# Nanobody design against a primase alpha helix C-terminal domain protein

The target was a primase alpha helix C-terminal domain protein, possibly a single domain of it.

Target sequence: MTMKFLDYLLHGLGEEGGRNVSLTKFVGLLLNKWVDCDIETAYELSQIANNVTPTPLPLEEFDKTFYSIVKAENRKRGIQNG

Starting nanobody, numbered sequentially along the chain: QVQLQESGGGLVQAGGSLRLSCAVSGIDASDDDMYWYRQAPGKQRELVAIIMDDHFKRYADSAKGRFTISRDNTKNTVYLQMDNLKPEDTAVYYCNAFTDQYDYWGQGTQVTVSS

Here is the predicted structure of the unmutated complex.
């Protein structure tokens, strides 16, 4: 898949039933040790992907999901939340 | 060389259970997120489950409450426990290790759920 991040930014998170798991994958890819995107940028990119989704995740669900992934990635890498 | 090998598929009656396994070699499955996808005939491949660590798992709505992703780091193996199977779960199931550095897929294992 040559357009990993671009696919999300252009086409969004997909249809209902899969949006949360798609967001989880996108944010995980941004925050993993290979990309290590800063959290503010990751949030903005993730919101772009959500906003182009035909039926975007509601903001409350989006935020809950986004920050749960931040916590999981920090725990996995042992990084302190500073 | 990286290999992902799925097993555990088969024919099962509706309401039954299957446990899929994905044996991983060439990479450490605990280092990165691991995924299960499925593809039914004539449909696009869809993401079913993610495991980021033992305490962080996410599922598509169609799988919630029935499927459980897990891994055994001592065997470098990822599992998908599928309970209360329905005919609409019939698909080829794929294990995936995916980052911006690599995109590895298994060959898939067929799951067929009869009514």
């Amino acid at each position: 898949m040559t357009m990993k991040f671009l696919d999300y930014l252009l086409h969004g998170l997909g249809e209902e039933g899969g949006r949360n798991v798609s967001l989880t994958k996108f944010v995980g890819l941004l925050l993993n040790k290979w990309v290590d995107c800063d959290i503010e940028t990751a949030y903005e990119l993730s919101q772009i992907a959500n906003n182009v989704t035909p039926t975007p995740l509601p903001l409350e669900e989006f935020d809950k999901t986004f920050y749960s992934i931040v916590k999981a990635e920090n725990r996995k890498r042992g990084i302190q939340n500073g | 060389q990286v290999q992902l090998q799925e097993s555990g598929g088969g024919l099962v009656q509706a309401g039954g259970s299957l446990r899929l396994s994905c044996a991983v070699s060439g990479i450490d499955a605990s280092d990165d997120d691991m995924y299960w996808y499925r593809q039914a005939p004539g449909k696009q491949r869809e993401l079913v489950a993610i495991i980021m660590d033992d305490h962080f798992k996410r599922y598509a709505d169609s799988a919630k409450g029935r499927f459980t992703i897990s891994r055994d780091n001592t065997k470098n193996t990822v599992y998908l426990q599928m309970d209360n199977l329905k005919p609409e779960d019939t698909a080829v199931y794929y294990c995936n290790a995916f980052t911006d550095q690599y995109d590895y897929w298994g060959q898939g294992t067929q799951v067929t759920v009869s009514s």

All structures and binding outcomes described here come from computation, and none was measured in an experiment.

## Y102H+D103F

Both mutations fell in the binder's CDR3, where Y102 had no steady contact with the target and D103 only grazed target M1. Computed binding stayed about the same, and the starting design remained the incumbent.

H102 found no lasting partner either. F103 lay against target E60, E61 and K64, but the nanobody had adopted a different pose, so these contacts were not simply additions to the original interface.

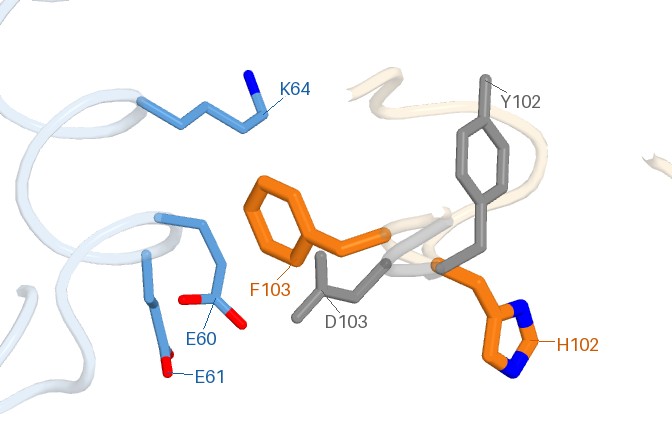
Y102H+D103F near target E60, E61 and K64, with the old binder laid onto the new pose, old side chains in gray, new ones in orange and target residues in blue. Dashes in these pictures mark polar contacts in a single prediction; some don't hold up in repeat predictions, and the text doesn't count them.

## R58F+F98W

In CDR2, binder R58 rested on target T24 and hydrogen-bonded to S68. In CDR3, binder F98 lay against target M1, K25 and L29. The double mutant was a far poorer predicted binder and was dropped.

It could not be placed on the target with confidence, leaving no new contacts to interpret. Phenylalanine cannot make the arginine's hydrogen bond, and tryptophan may have been too bulky, but the effects could not be separated.

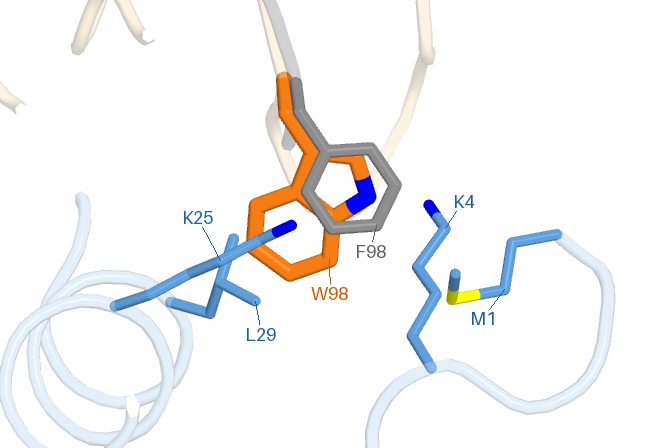
F98W near target M1, K4, K25 and L29, with the variant laid onto the earlier design's pose.

## D54S

Binder D54, in CDR2, had no steady target contact. With serine there, computed binding went down, and the starting design was kept.

The variant's placement on the target was uncertain. Since the aspartate had no contact to lose, the contacts did not explain the decline.

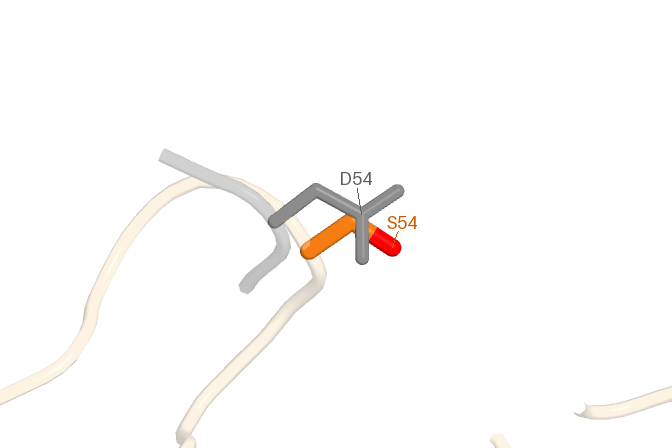
D54S, with no target residue close enough to be drawn.

## F98D

This mutation put a small acid in place of the CDR3 ring that touched target M1, K25 and L29. It was predicted to be beneficial, and the variant became the incumbent.

Binder D98 lay against target K4 and K25 and formed salt bridges with both. Although the phenylalanine's contacts with M1 and L29 were gone, a carboxylate between two lysines probably suited this patch better in this version of the binder.

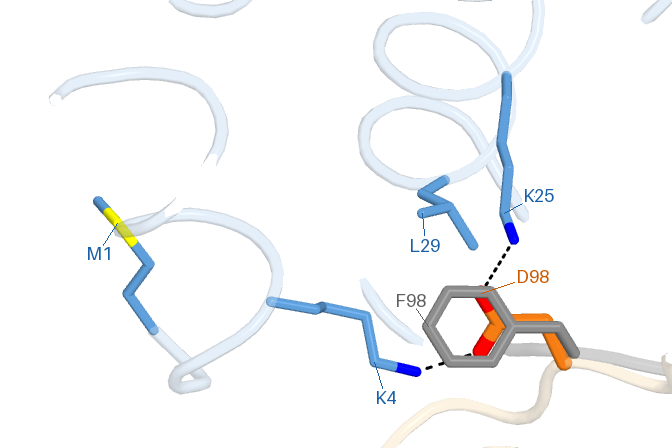
F98D with target M1, K4, K25 and L29.

## D53W

Binder D53, in CDR2, formed a salt bridge with target R75. The tryptophan variant was expected to be a weaker binder and was set aside.

W53 still leaned on R75 but could not pair with its charge, and binder F56 lost contact with target T24. The ring was probably a poor substitute for an acid beside this basic stretch of the target.

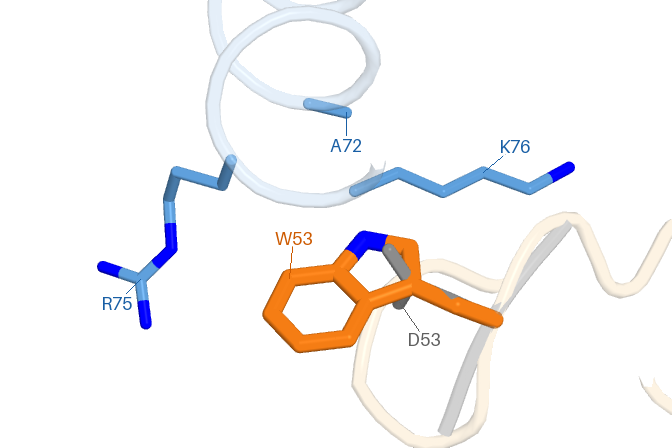
D53W with target A72, R75 and K76.

## D32Y+F56Y

Binder D32, in CDR1, had no steady partner, while binder F56, in CDR2, covered target T24, S68, I69 and A72. Computed binding went up by a large margin, and both mutations joined F98D in the incumbent.

Y32 settled against target W34. Y56 kept the contacts with S68, I69 and A72 and added a hydrogen bond to S68. CDR3 also adjusted: binder T99 exchanged a backbone hydrogen bond to target K4 for one to N32, binder D100 reached target F5, and binder Y102 met W34. Added aromatic contact around W34 and the new hydroxyl near S68 were both plausible contributors, but neither mutation was tested alone.

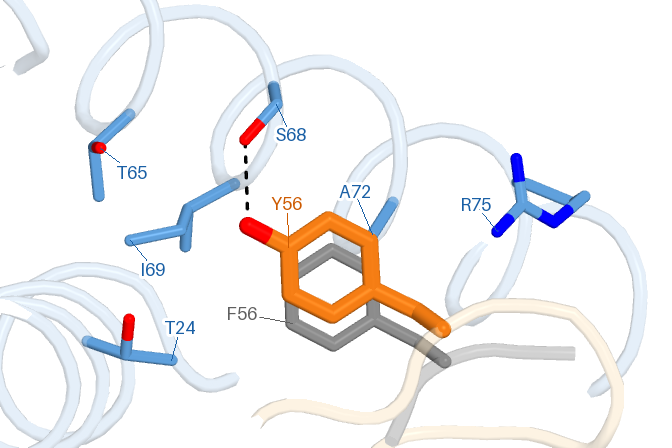
F56Y with target T24, T65, S68, I69, A72 and R75.

## D33H+D54S

Binder D33, in CDR1, formed a salt bridge with target K76 while sitting close to the like charge of E73. Binder D54 still had no steady contact. The pair was predicted to be strongly deleterious, so the incumbent stood.

H33 touched target G28, and S54 found no partner. Binder Y56 lost its hydrogen bond to target S68. Elsewhere, binder S30 gained a backbone hydrogen bond to target K76 and binder D31 a salt bridge with target K33. Losing the acid paired with K76 may have outweighed these gains, though D54S had also lowered computed binding by itself.

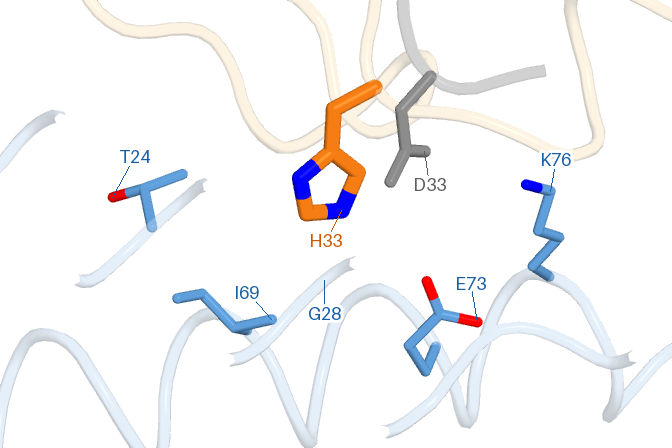
D33H with target T24, G28, I69, E73 and K76.

## D54S+R58N

Both mutations lay in CDR2, where binder D54 lacked a steady contact and binder R58 now touched only target T24. This variant was a better predicted binder and replaced the incumbent.

N58 hydrogen-bonded to target N20 and T24 and fitted against V21 and T24, while S54 met target A72 and K76. Binder D53 took over from binder D33 both the salt bridge to K76 and the proximity to E73, and binder I50 lost contact with target V21.

A short amide may have matched the polar groups of N20 and T24 better than a long arginine. R58N was never isolated, however, and D54S had appeared in two poorer variants, so the gain belonged to the pair in this setting.

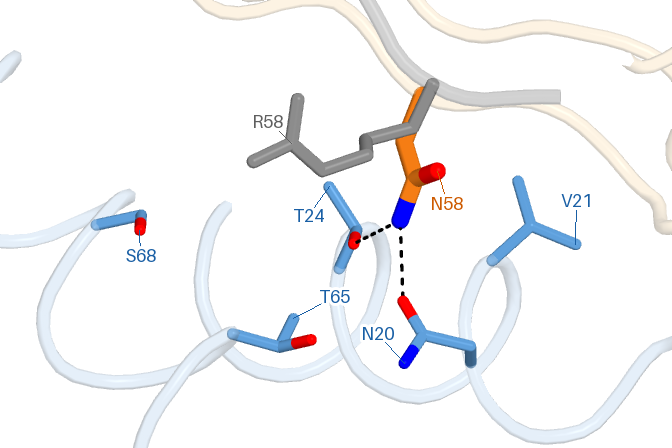
R58N with target N20, V21, T24, T65 and S68.

## S54T+N96I

Binder S54 sat against target A72 and K76, and binder N96, in CDR3, just brushed target K25. Computed binding went down, and neither mutation was kept.

T54 added target E73 to its contacts, while I96 had no steady partner. Binder Y56 lost touch with target A72, binder D98 no longer rested on target K4, and binder T99 left target W34. Either branched side chain might have nudged its loop out of place.

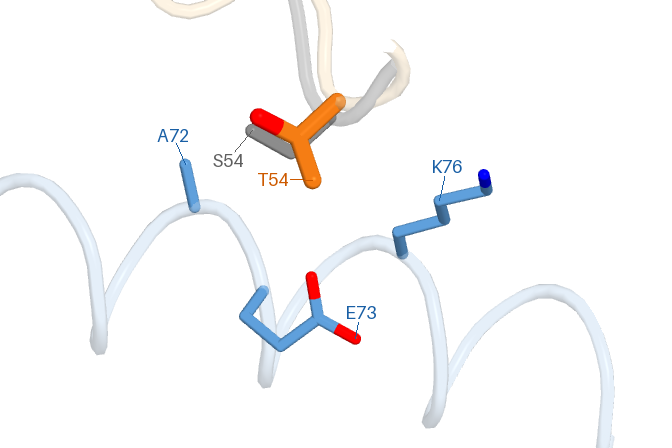
S54T with target A72, E73 and K76.

## Y56I+N58T

Binder Y56 spanned target T24, S68, I69 and A72, and binder N58 hydrogen-bonded to target N20 and T24. The variant was expected to be a much weaker binder and was discarded.

I56 reached only A72. T58 kept the contacts with target V21 and T24, including the T24 hydrogen bond, but lost the bond to N20. Binder I50 regained V21, while binder D100 lost a hydrogen bond to the backbone of target T2. The shorter side chains probably covered too little of this surface, although their separate costs were unknown.

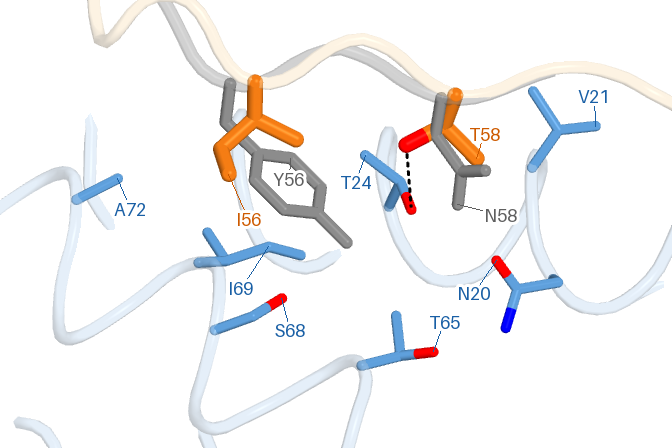
Y56I+N58T with target N20, V21, T24, T65, S68, I69 and A72.

## D31N

Binder D31, in CDR1, made only glancing contact with target K33 and W34. Removing its charge was predicted to be neutral, and the incumbent stayed.

N31 had no steady contact, and binder D100 again lost its bond to the target T2 backbone. Position 31 appeared too peripheral for its charge to matter much.

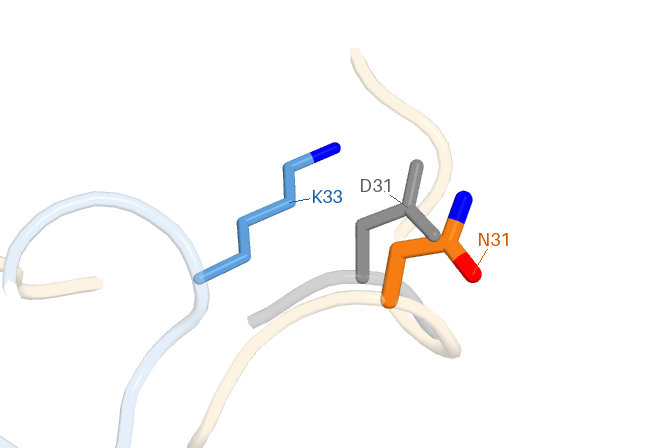
D31N with target K33.

## D100M

Binder D100, in CDR3, touched target M1, T2, F5 and V35 and hydrogen-bonded to T2, including its backbone. Computed binding was essentially unchanged with methionine, which was not adopted.

M100 lay against target K4, F5 and L29. Its nonpolar contacts may have offset the lost hydrogen bonds, or those bonds may have been worth little.

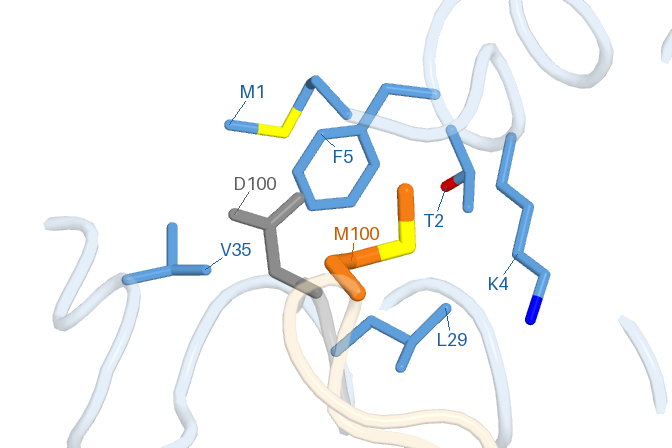
D100M with target M1, T2, K4, F5, L29 and V35.

## D98F

This mutation restored the original CDR3 phenylalanine in place of the aspartate bridging target K4 and K25. The variant was about as good a predicted binder as the incumbent, which kept D98.

F98 rested on target K4 and L29. Binder D100 gave up target F5 and the T2 backbone to touch and hydrogen-bond with target W34, while binder T99 lost W34. The aspartate's earlier advantage thus seemed to depend on the surrounding sequence, with the rearranged loop perhaps compensating for the missing salt bridges here.

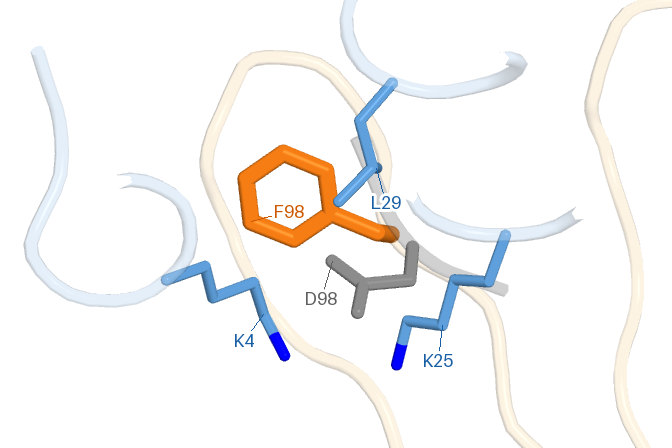
D98F with target K4, K25 and L29.

## D100G

Glycine removed the CDR3 side chain at a position that contacted target M1, T2, F5 and V35 and hydrogen-bonded to T2. Computed binding went up, making this variant the incumbent.

G100 only skimmed target M1, F5 and L29. However, binder D98 gained close contact with target K25, binder Y102 with W34 and binder I50 with V21, while binder M52 lost T24. Glycine's small size and flexibility may have let CDR3 settle more favorably. Together with the neutral methionine result, this suggested that the aspartate's hydrogen bonds were dispensable.

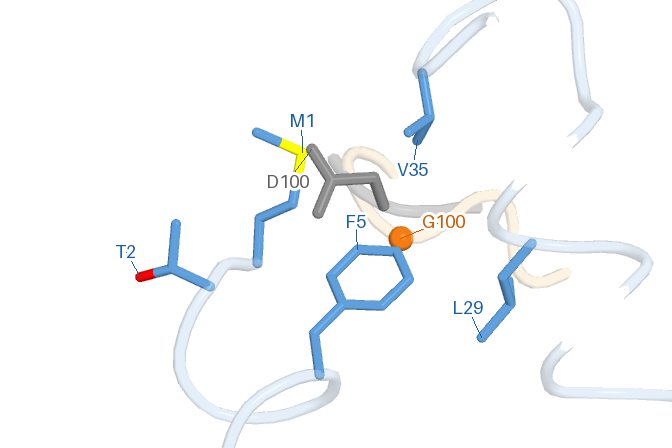
D100G with target M1, T2, F5, L29 and V35.

## Y35F

Binder Y35, in CDR1, lay against target K25. Taking away its hydroxyl left computed binding about level, and the tyrosine was retained.

F35 made the same contact, although binder I50 lost target V21. The ring probably supplied what this position needed, since either aromatic residue can lie along a lysine's hydrocarbon chain.

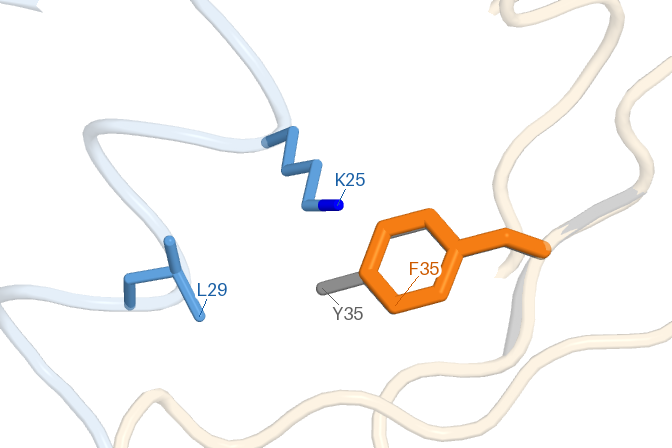
Y35F with target K25 and L29.

## Y56M+Y102H

Binder Y56, in CDR2, covered target T24, S68, I69 and A72, and binder Y102, in CDR3, touched target W34. Together the mutations were predicted to be neutral, and the incumbent was unchanged.

M56 held on to S68, I69 and A72, while H102 had no steady contact. A long, flexible side chain could apparently stand in for the ring at position 56, and the contact between binder Y102 and target W34 did not seem essential.

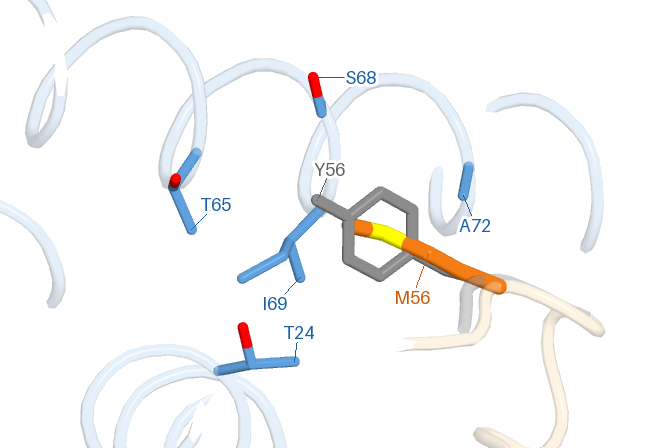
Y56M with target T24, T65, S68, I69 and A72.

## The final design

The best design carried D32Y+D54S+F56Y+R58N+F98D+D100G. It was expected to be a far stronger binder than the starting nanobody, and its interface was predicted with confidence.

Final sequence: QVQLQESGGGLVQAGGSLRLSCAVSGIDASDYDMYWYRQAPGKQRELVAIIMDSHYKNYADSAKGRFTISRDNTKNTVYLQMDNLKPEDTAVYYCNADTGQYDYWGQGTQVTVSS

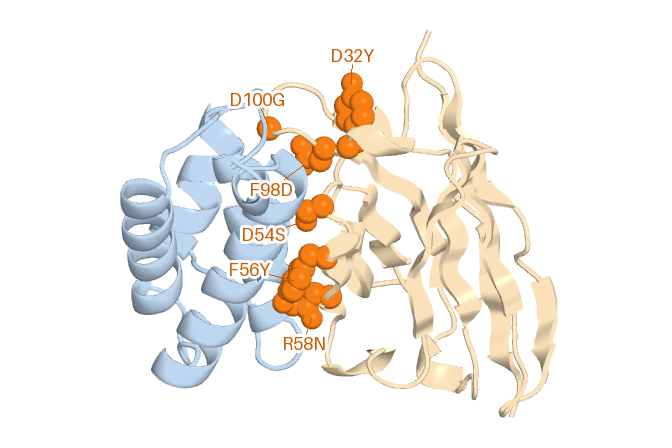
The final complex, with the target in pale blue, the binder in pale orange and side chains that differ from the start as orange spheres.

## What the predictions favor

The modelled interface centered on target V21, T24 and K25. Binder Y35, L47 and I50 lay against this patch, and framework Y37 hydrogen-bonded to K25. Binder M52 touched target I69, and framework D61 made a backbone hydrogen bond with target G17. Of these binder positions only 35 was varied, and it accepted either tyrosine or phenylalanine.

In CDR2, the predictions favor a side chain at 56 long enough to cover target S68, I69 and A72, such as tyrosine or methionine. They also favor asparagine at 58, facing target N20 and T24, in combination with serine at 54. Binder acids suited the target's basic residues: D53 paired with K76, D103 with K4, and D98 with both K4 and K25, although phenylalanine was tolerated at 98 in a later design. Tyrosine at 32 against target W34, introduced together with Y56, and glycine at 100 completed the preferred set.

The predictions argue against tryptophan at 53, against D54S alone in the starting sequence, and against S54T+N96I. The largest computed losses came from R58F+F98W, D33H+D54S and Y56I+N58T, each of which removed a salt bridge or hydrogen bond, though no single mutation in those pairs was shown to account for the full loss.